# Fitting a nanobody to an N-acetyltransferase

How does a binder grip a surface that mixes oily side chains with exposed backbone? Nonpolar groups favor burial, while backbone amides need hydrogen-bond partners once water is displaced. This site, on an N-acetyltransferase family protein from Bacillaceae, presents both across its helices, strands and loops. All the complexes here are computer models, so every binding outcome is a prediction, not a measurement.

Target sequence: MSVYVSQKSNGKGIGSTLLQHLIEVSEKNGYWMLQGGIFPENTRSLLLHKKCGFREVGRRERIGKMDGVWRDTILVERRSSKVGIT

Starting nanobody: QVQLVESGGGLVQAGGSLRLSCAASGRTFGILIMGWFRQAPGKEREFVAAILWSGGETYYADSVKGRFTISRDNAKNTVYLQMNSLKPEDTAVYYCAAIRLPGSGRIPYYYQYWGQGTQVTVSS

Residues are numbered sequentially along each chain, without an antibody numbering scheme. Each step changes the nanobody and is compared with the best design so far.

Step 1. Ser104Glu, in the binder's CDR3 loop, is predicted to impair binding. The serine has no steady target partner, and the glutamate variant has no reliable modeled placement. The contacts leave this loss unexplained.

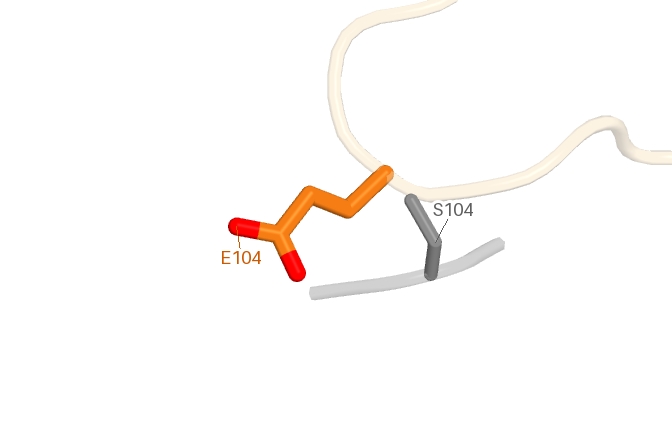
Ser104Glu laid onto the earlier pose, with the old side chain gray and the new one orange; target residues, blue in these close-ups, are too distant to appear. Dashes in these pictures mark polar contacts in a single prediction; only those that persist from model to model count as bonds in the text.

Step 2. With Gly103Phe, also in CDR3, the nanobody is predicted to bind worse. The glycine only grazes the target's Tyr31, and the variant's position is uncertain. The loop may need glycine's flexibility or lack room for a ring.

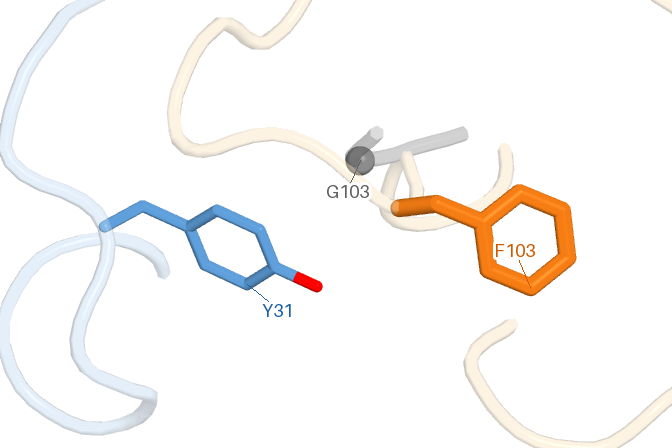
Gly103Phe with the target's Tyr31.

Step 3. Tyr110Gln, in CDR3, is predicted to weaken binding. The tyrosine lies against the target's Leu22, Leu34, Gln35 and Gly36, and hydrogen-bonds to His49 and the Gln35 backbone. The variant finds no convincing fit, perhaps because glutamine keeps polarity but gives up the broad ring.

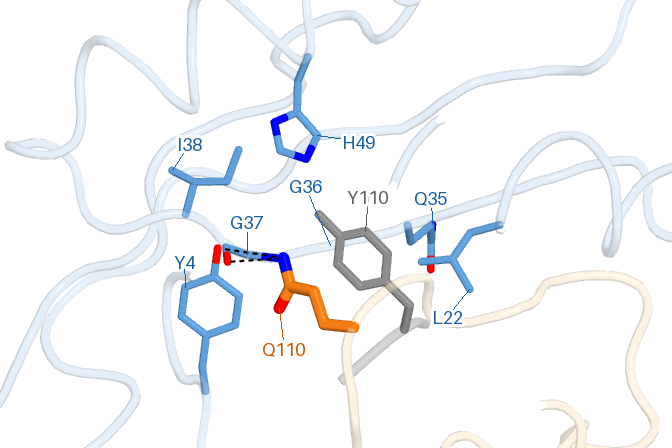
Tyr110Gln with target residues including Leu22, Gln35 and His49.

Step 4. Tyr59Trp in CDR2, with Pro108Lys and Tyr110Asp in CDR3, is predicted to impair binding. Originally, Tyr59 touches the target's His21 and Pro108 meets its Tyr31 and Met33. No dependable complex emerges. Placing charges against nonpolar surface could be costly, but the swaps cannot be judged separately.

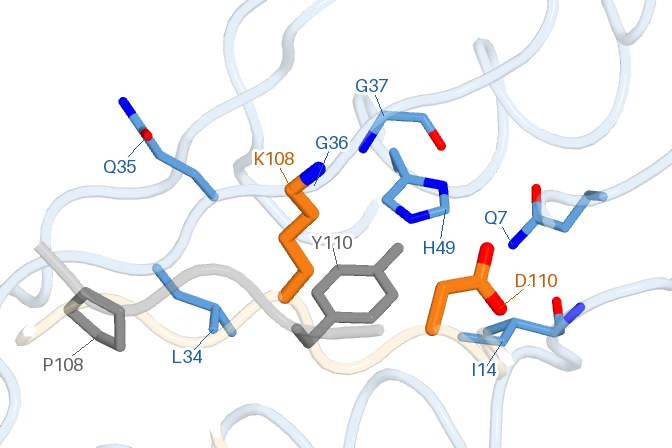
Tyr110Asp and Pro108Lys laid onto the earlier pose, with target residues including Gln35 and His49.

Step 5. Glu57Ser in CDR2, plus Pro108Met and Tyr109Asn in CDR3, gives a design predicted to bind worse. Glu57 has no steady partner, whereas Tyr109 covers the target's Gln35, Gly36 and Leu75 and hydrogen-bonds to the Gly37 backbone. Asparagine may be too short for that job, though the model is too uncertain to tell.

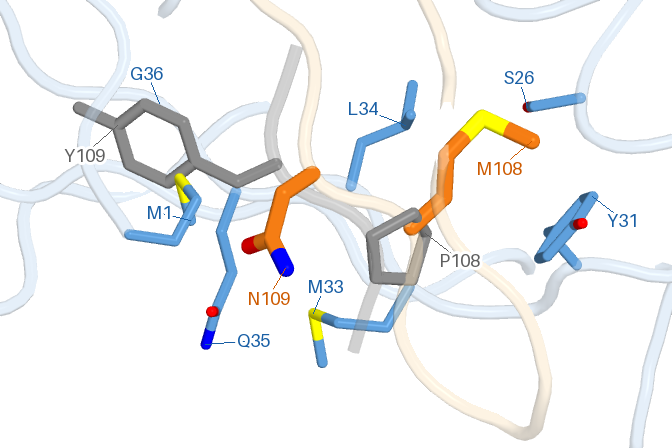
Pro108Met and Tyr109Asn with target residues including Tyr31, Met33 and Gln35.

Step 6. The CDR3 swaps Arg100Asp, Leu101Tyr and Gly103Ser are together predicted to impair binding. Arg100 makes no lasting contact, but Leu101 nestles among the target's Ser26, Tyr31 and Leu34. With the variant's placement unresolved, charge reversal, added bulk and lost flexibility all remain possible causes.

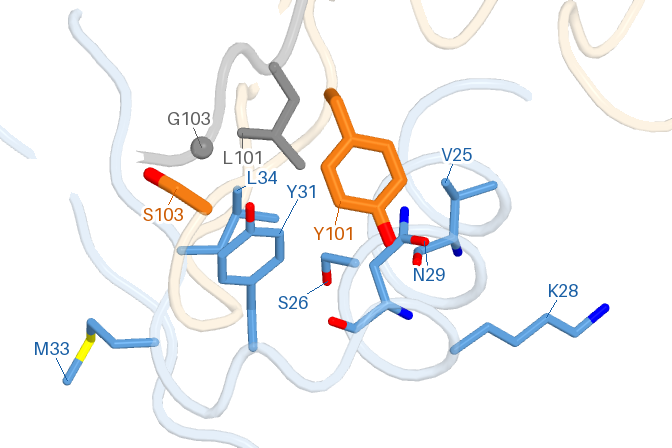
Leu101Tyr and Gly103Ser laid onto the earlier pose, with target residues including Ser26, Tyr31 and Leu34.

Step 7. Pro108Ala, in CDR3, is predicted to improve binding greatly. Alanine keeps the contact with the target's Tyr31 and the backbone bond to Gln35, and trades packing against Met33 for a bond to its backbone. Unlike proline, alanine has an amide hydrogen to donate, which plausibly helps the loop pair with this strand. The nanobody also shifts, bringing its Ala50 and Tyr59 against the target's Leu18. This becomes the best design so far.

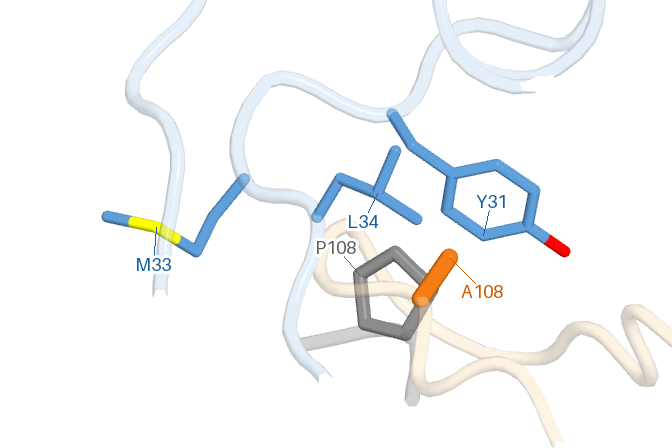
Pro108Ala with the target's Tyr31, Met33 and Leu34.

Step 8. Leu32Phe in CDR1, with Ala50Leu and Tyr59Phe in CDR2, is predicted to bind worse. Phe32 retains the target's Leu22 and Val25 and adds Asn29. As the binder shifts, position 50 leaves the target's Leu18 and position 59 leaves Thr17 and Leu18, both for His21. These exchanges reveal no single culprit.

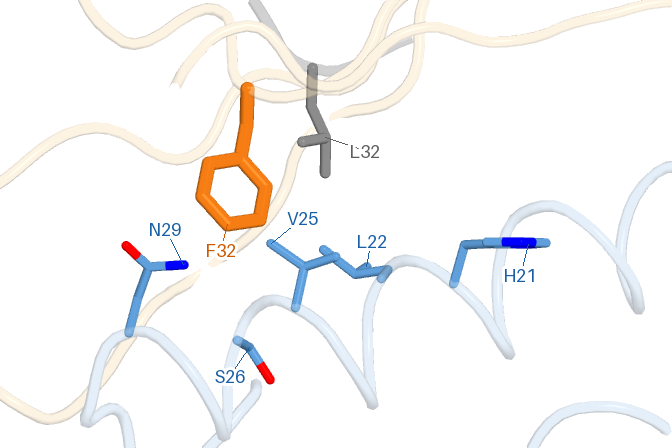
Leu32Phe with target residues including Leu22, Val25 and Asn29.

Step 9. Ala50Leu in CDR2, with Arg106Trp and Gln112Leu in CDR3, is predicted to improve binding by a large margin. The binder shifts, and Leu50 meets the target's His21. Trp106 keeps arginine's packing and backbone bond with the target's Trp32, adding a backbone bond to Met33. Position 112 leaves the target's Ser2 and Val3 to lie against Gln7 and Ile14 and pair with the Ser6 backbone. Better backbone pairing and nonpolar burial may both contribute, but no swap is isolated. All three join Ala108 in the best design so far.

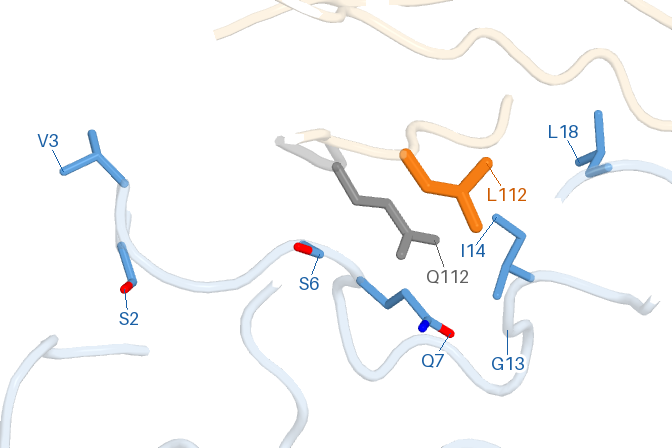
Gln112Leu with target residues including Ser6, Gln7 and Ile14.

Step 10. With Ile33Tyr, in CDR1, the design is predicted to bind much worse. Isoleucine fits against His21, Leu22 and Val25 on a target helix, while tyrosine keeps only Val25 and picks up Leu18. The binder's Tyr110 also loses its bond to the target's Ser6. The ring seems a poor match for this helix face.

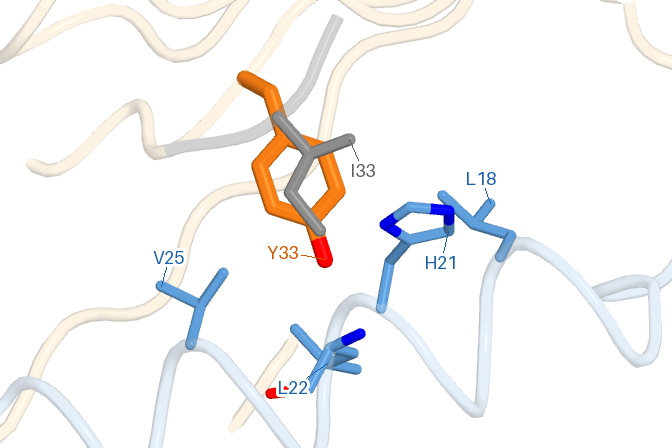
Ile33Tyr with the target's Leu18, His21, Leu22 and Val25.

Step 11. Ile33Val in CDR1, with Leu101Thr and Ile107Tyr in CDR3, is predicted to impair binding sharply. Val33 loses the target's His21 and Leu22. Thr101 gives up the target's Leu22 and Ser26 and merely brushes Tyr31, while Tyr107 preserves contact with Met33 and Gln35. The shorter side chains probably leave the helix poorly covered, though their effects are entangled.

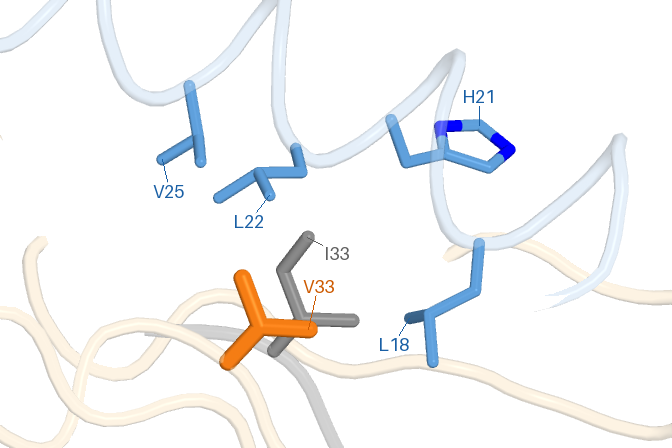
Ile33Val with the target's Leu18, His21, Leu22 and Val25.

Step 12. Tyr59Trp in CDR2, plus Leu101Gly and Tyr109Asn in CDR3, is predicted to bind far worse. The swaps enlarge the ring beside the target's His21, remove the leucine touching its Leu22, and shorten the side chain linking its Tyr4 and Gly37 backbones. No trustworthy arrangement results, so lost packing is only a plausible cause.

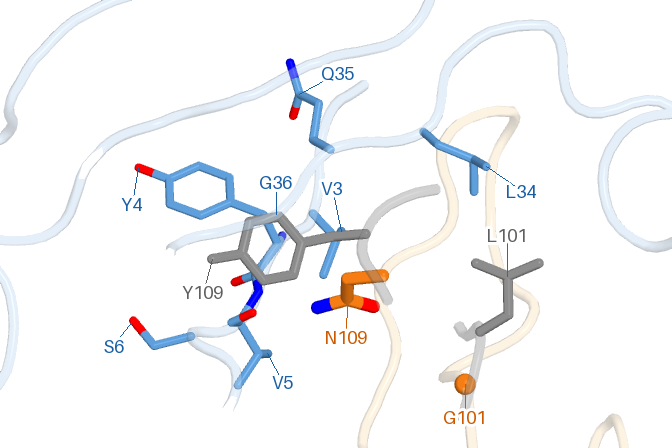
Tyr109Asn and Leu101Gly with target residues including Tyr4, Gln35 and Gly36.

Step 13. Ile99Val, Leu101Ile and Tyr110Leu, all in CDR3, are predicted to impair binding severely. All three original residues touch the target's Leu22, and Ile99 also reaches Leu18. The replacements are hydrophobic, yet the variant cannot be placed with confidence, suggesting that oiliness alone is insufficient.

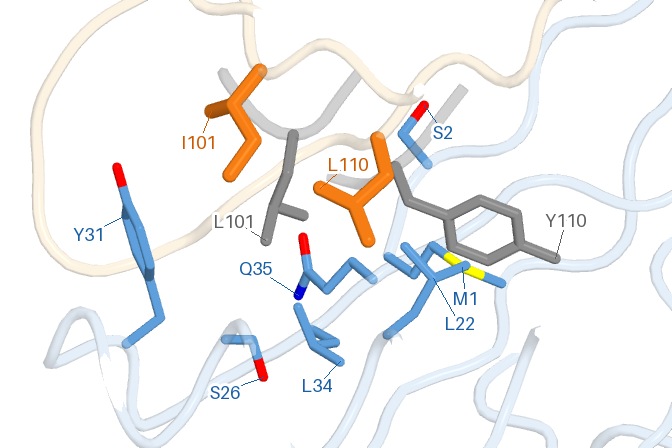
Tyr110Leu and Leu101Ile with target residues including Leu22, Tyr31 and Leu34.

Step 14. For Tyr109Lys, in CDR3, the prediction is much worse binding. Tyrosine hydrogen-bonds to the backbones of the target's Tyr4 and Gly37 and rests against Tyr4, Gln35 and Gly36. Lysine retains only Gln35 and brings positive charge near the target's Arg60. The neighboring Tyr110 also loses its bonds to the target's Ser6 and Gln7. Repulsion probably compounds the loss of the ring.

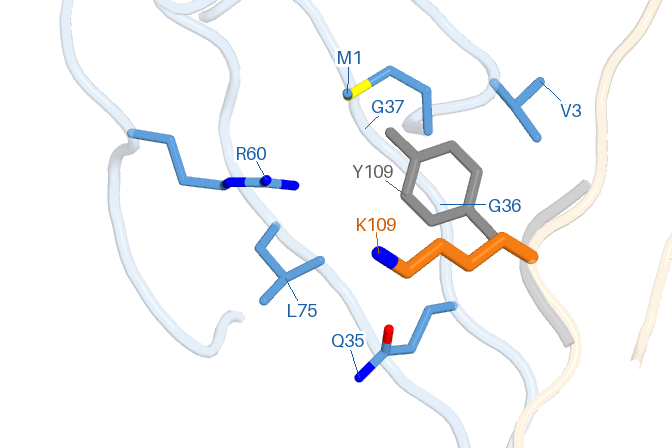
Tyr109Lys with target residues including Gln35, Gly37 and Arg60.

Step 15. Ser104Asn, in CDR3, is predicted to leave binding about the same. Both residues just skim the target's Tyr31, so a small, neutral polar side chain apparently changes little here. Ser104 stays.

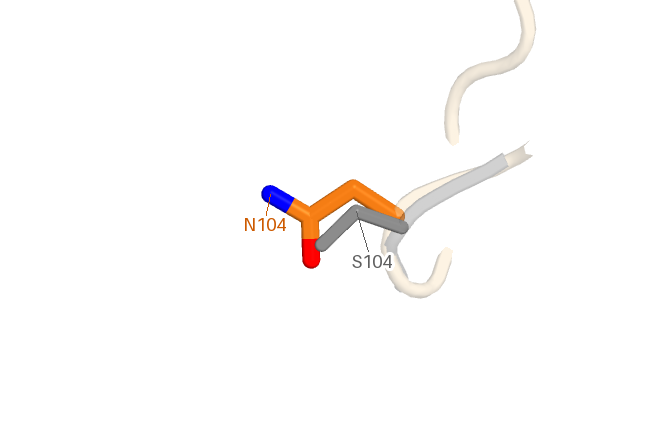
Ser104Asn, with no target residue near enough to draw.

Step 16. Tyr110Leu, alone in CDR3, is predicted to bind far worse. The tyrosine now contacts the target's Ser6, Ile14, Leu22 and Gly36 and hydrogen-bonds with Ser6, Gln7, Gln35 and His49. The leucine variant has no credible modeled fit. Together with the glutamine result, this suggests a need for both ring and hydroxyl.

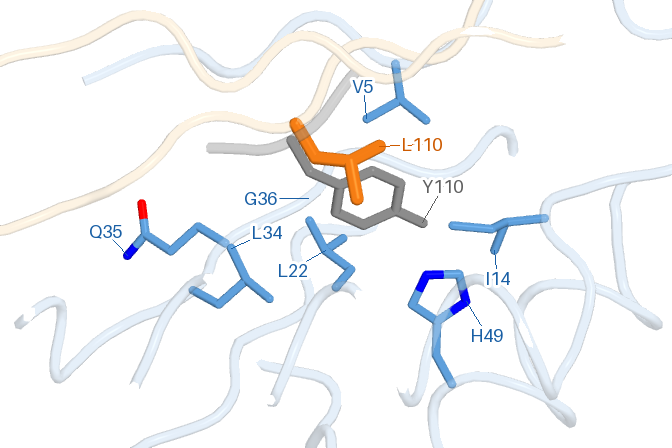
Tyr110Leu with target residues including Ile14, Leu22 and His49.

Step 17. Leu50His, in CDR2, is predicted to impair binding. Histidine keeps contact with the target's His21, adds a hydrogen bond to it and reaches Leu18. However, the binder's Ile33 loses His21, and its Tyr110 loses the bond to the target's Gln7. The new bond may not repay these losses and the cost of burying a polar ring.

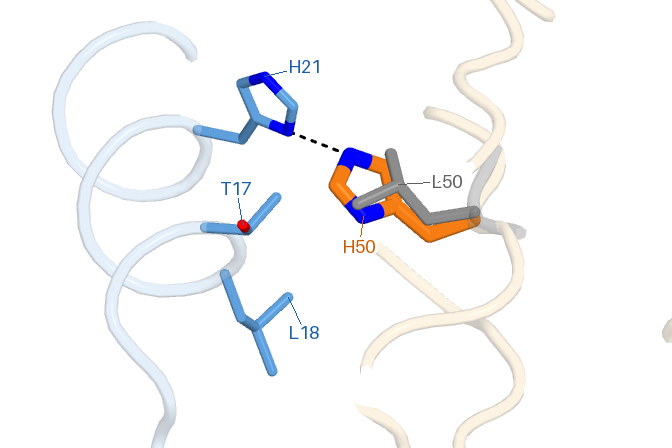
Leu50His with the target's Thr17, Leu18 and His21.

The best design overall comes from step 9 and carries Ala50Leu, Arg106Trp, Pro108Ala and Gln112Leu. It is predicted to bind far better than the start, with a confidently modeled interface.

Final nanobody: QVQLVESGGGLVQAGGSLRLSCAASGRTFGILIMGWFRQAPGKEREFVALILWSGGETYYADSVKGRFTISRDNAKNTVYLQMNSLKPEDTAVYYCAAIRLPGSGWIAYYYLYWGQGTQVTVSS

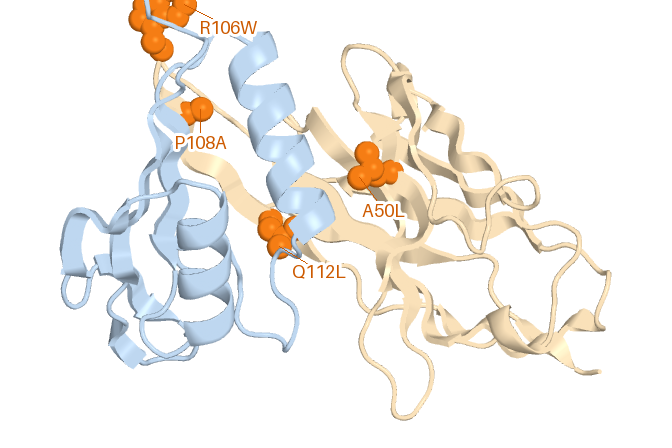
The final complex, with the target pale blue, the binder pale orange and the changed side chains as orange spheres.

What does this target want? The predictions favor a CDR3 that pairs with exposed backbone: binder positions 106, 108 and 110 along the target's Trp32, Met33 and Gln35, and position 112 beside its Ser6. Alanine suits position 108, probably through its small size and free amide. Tyrosines at 109 and 110 supply both flat surface and hydrogen bonds.

Along the target helix running through Leu18, His21, Leu22 and Val25, the models favor medium aliphatic side chains: Ile33, Leu50, Ile99 and Leu101. Support for Ile99 and Leu101, as for Trp106 and Leu112, comes only from contacts and combined swaps.

The predictions argue against proline at 108, lysine at 109 near the target's Arg60, and replacing Tyr110. They also disfavor tyrosine at 33, histidine at 50, phenylalanine at 103 and glutamate at 104.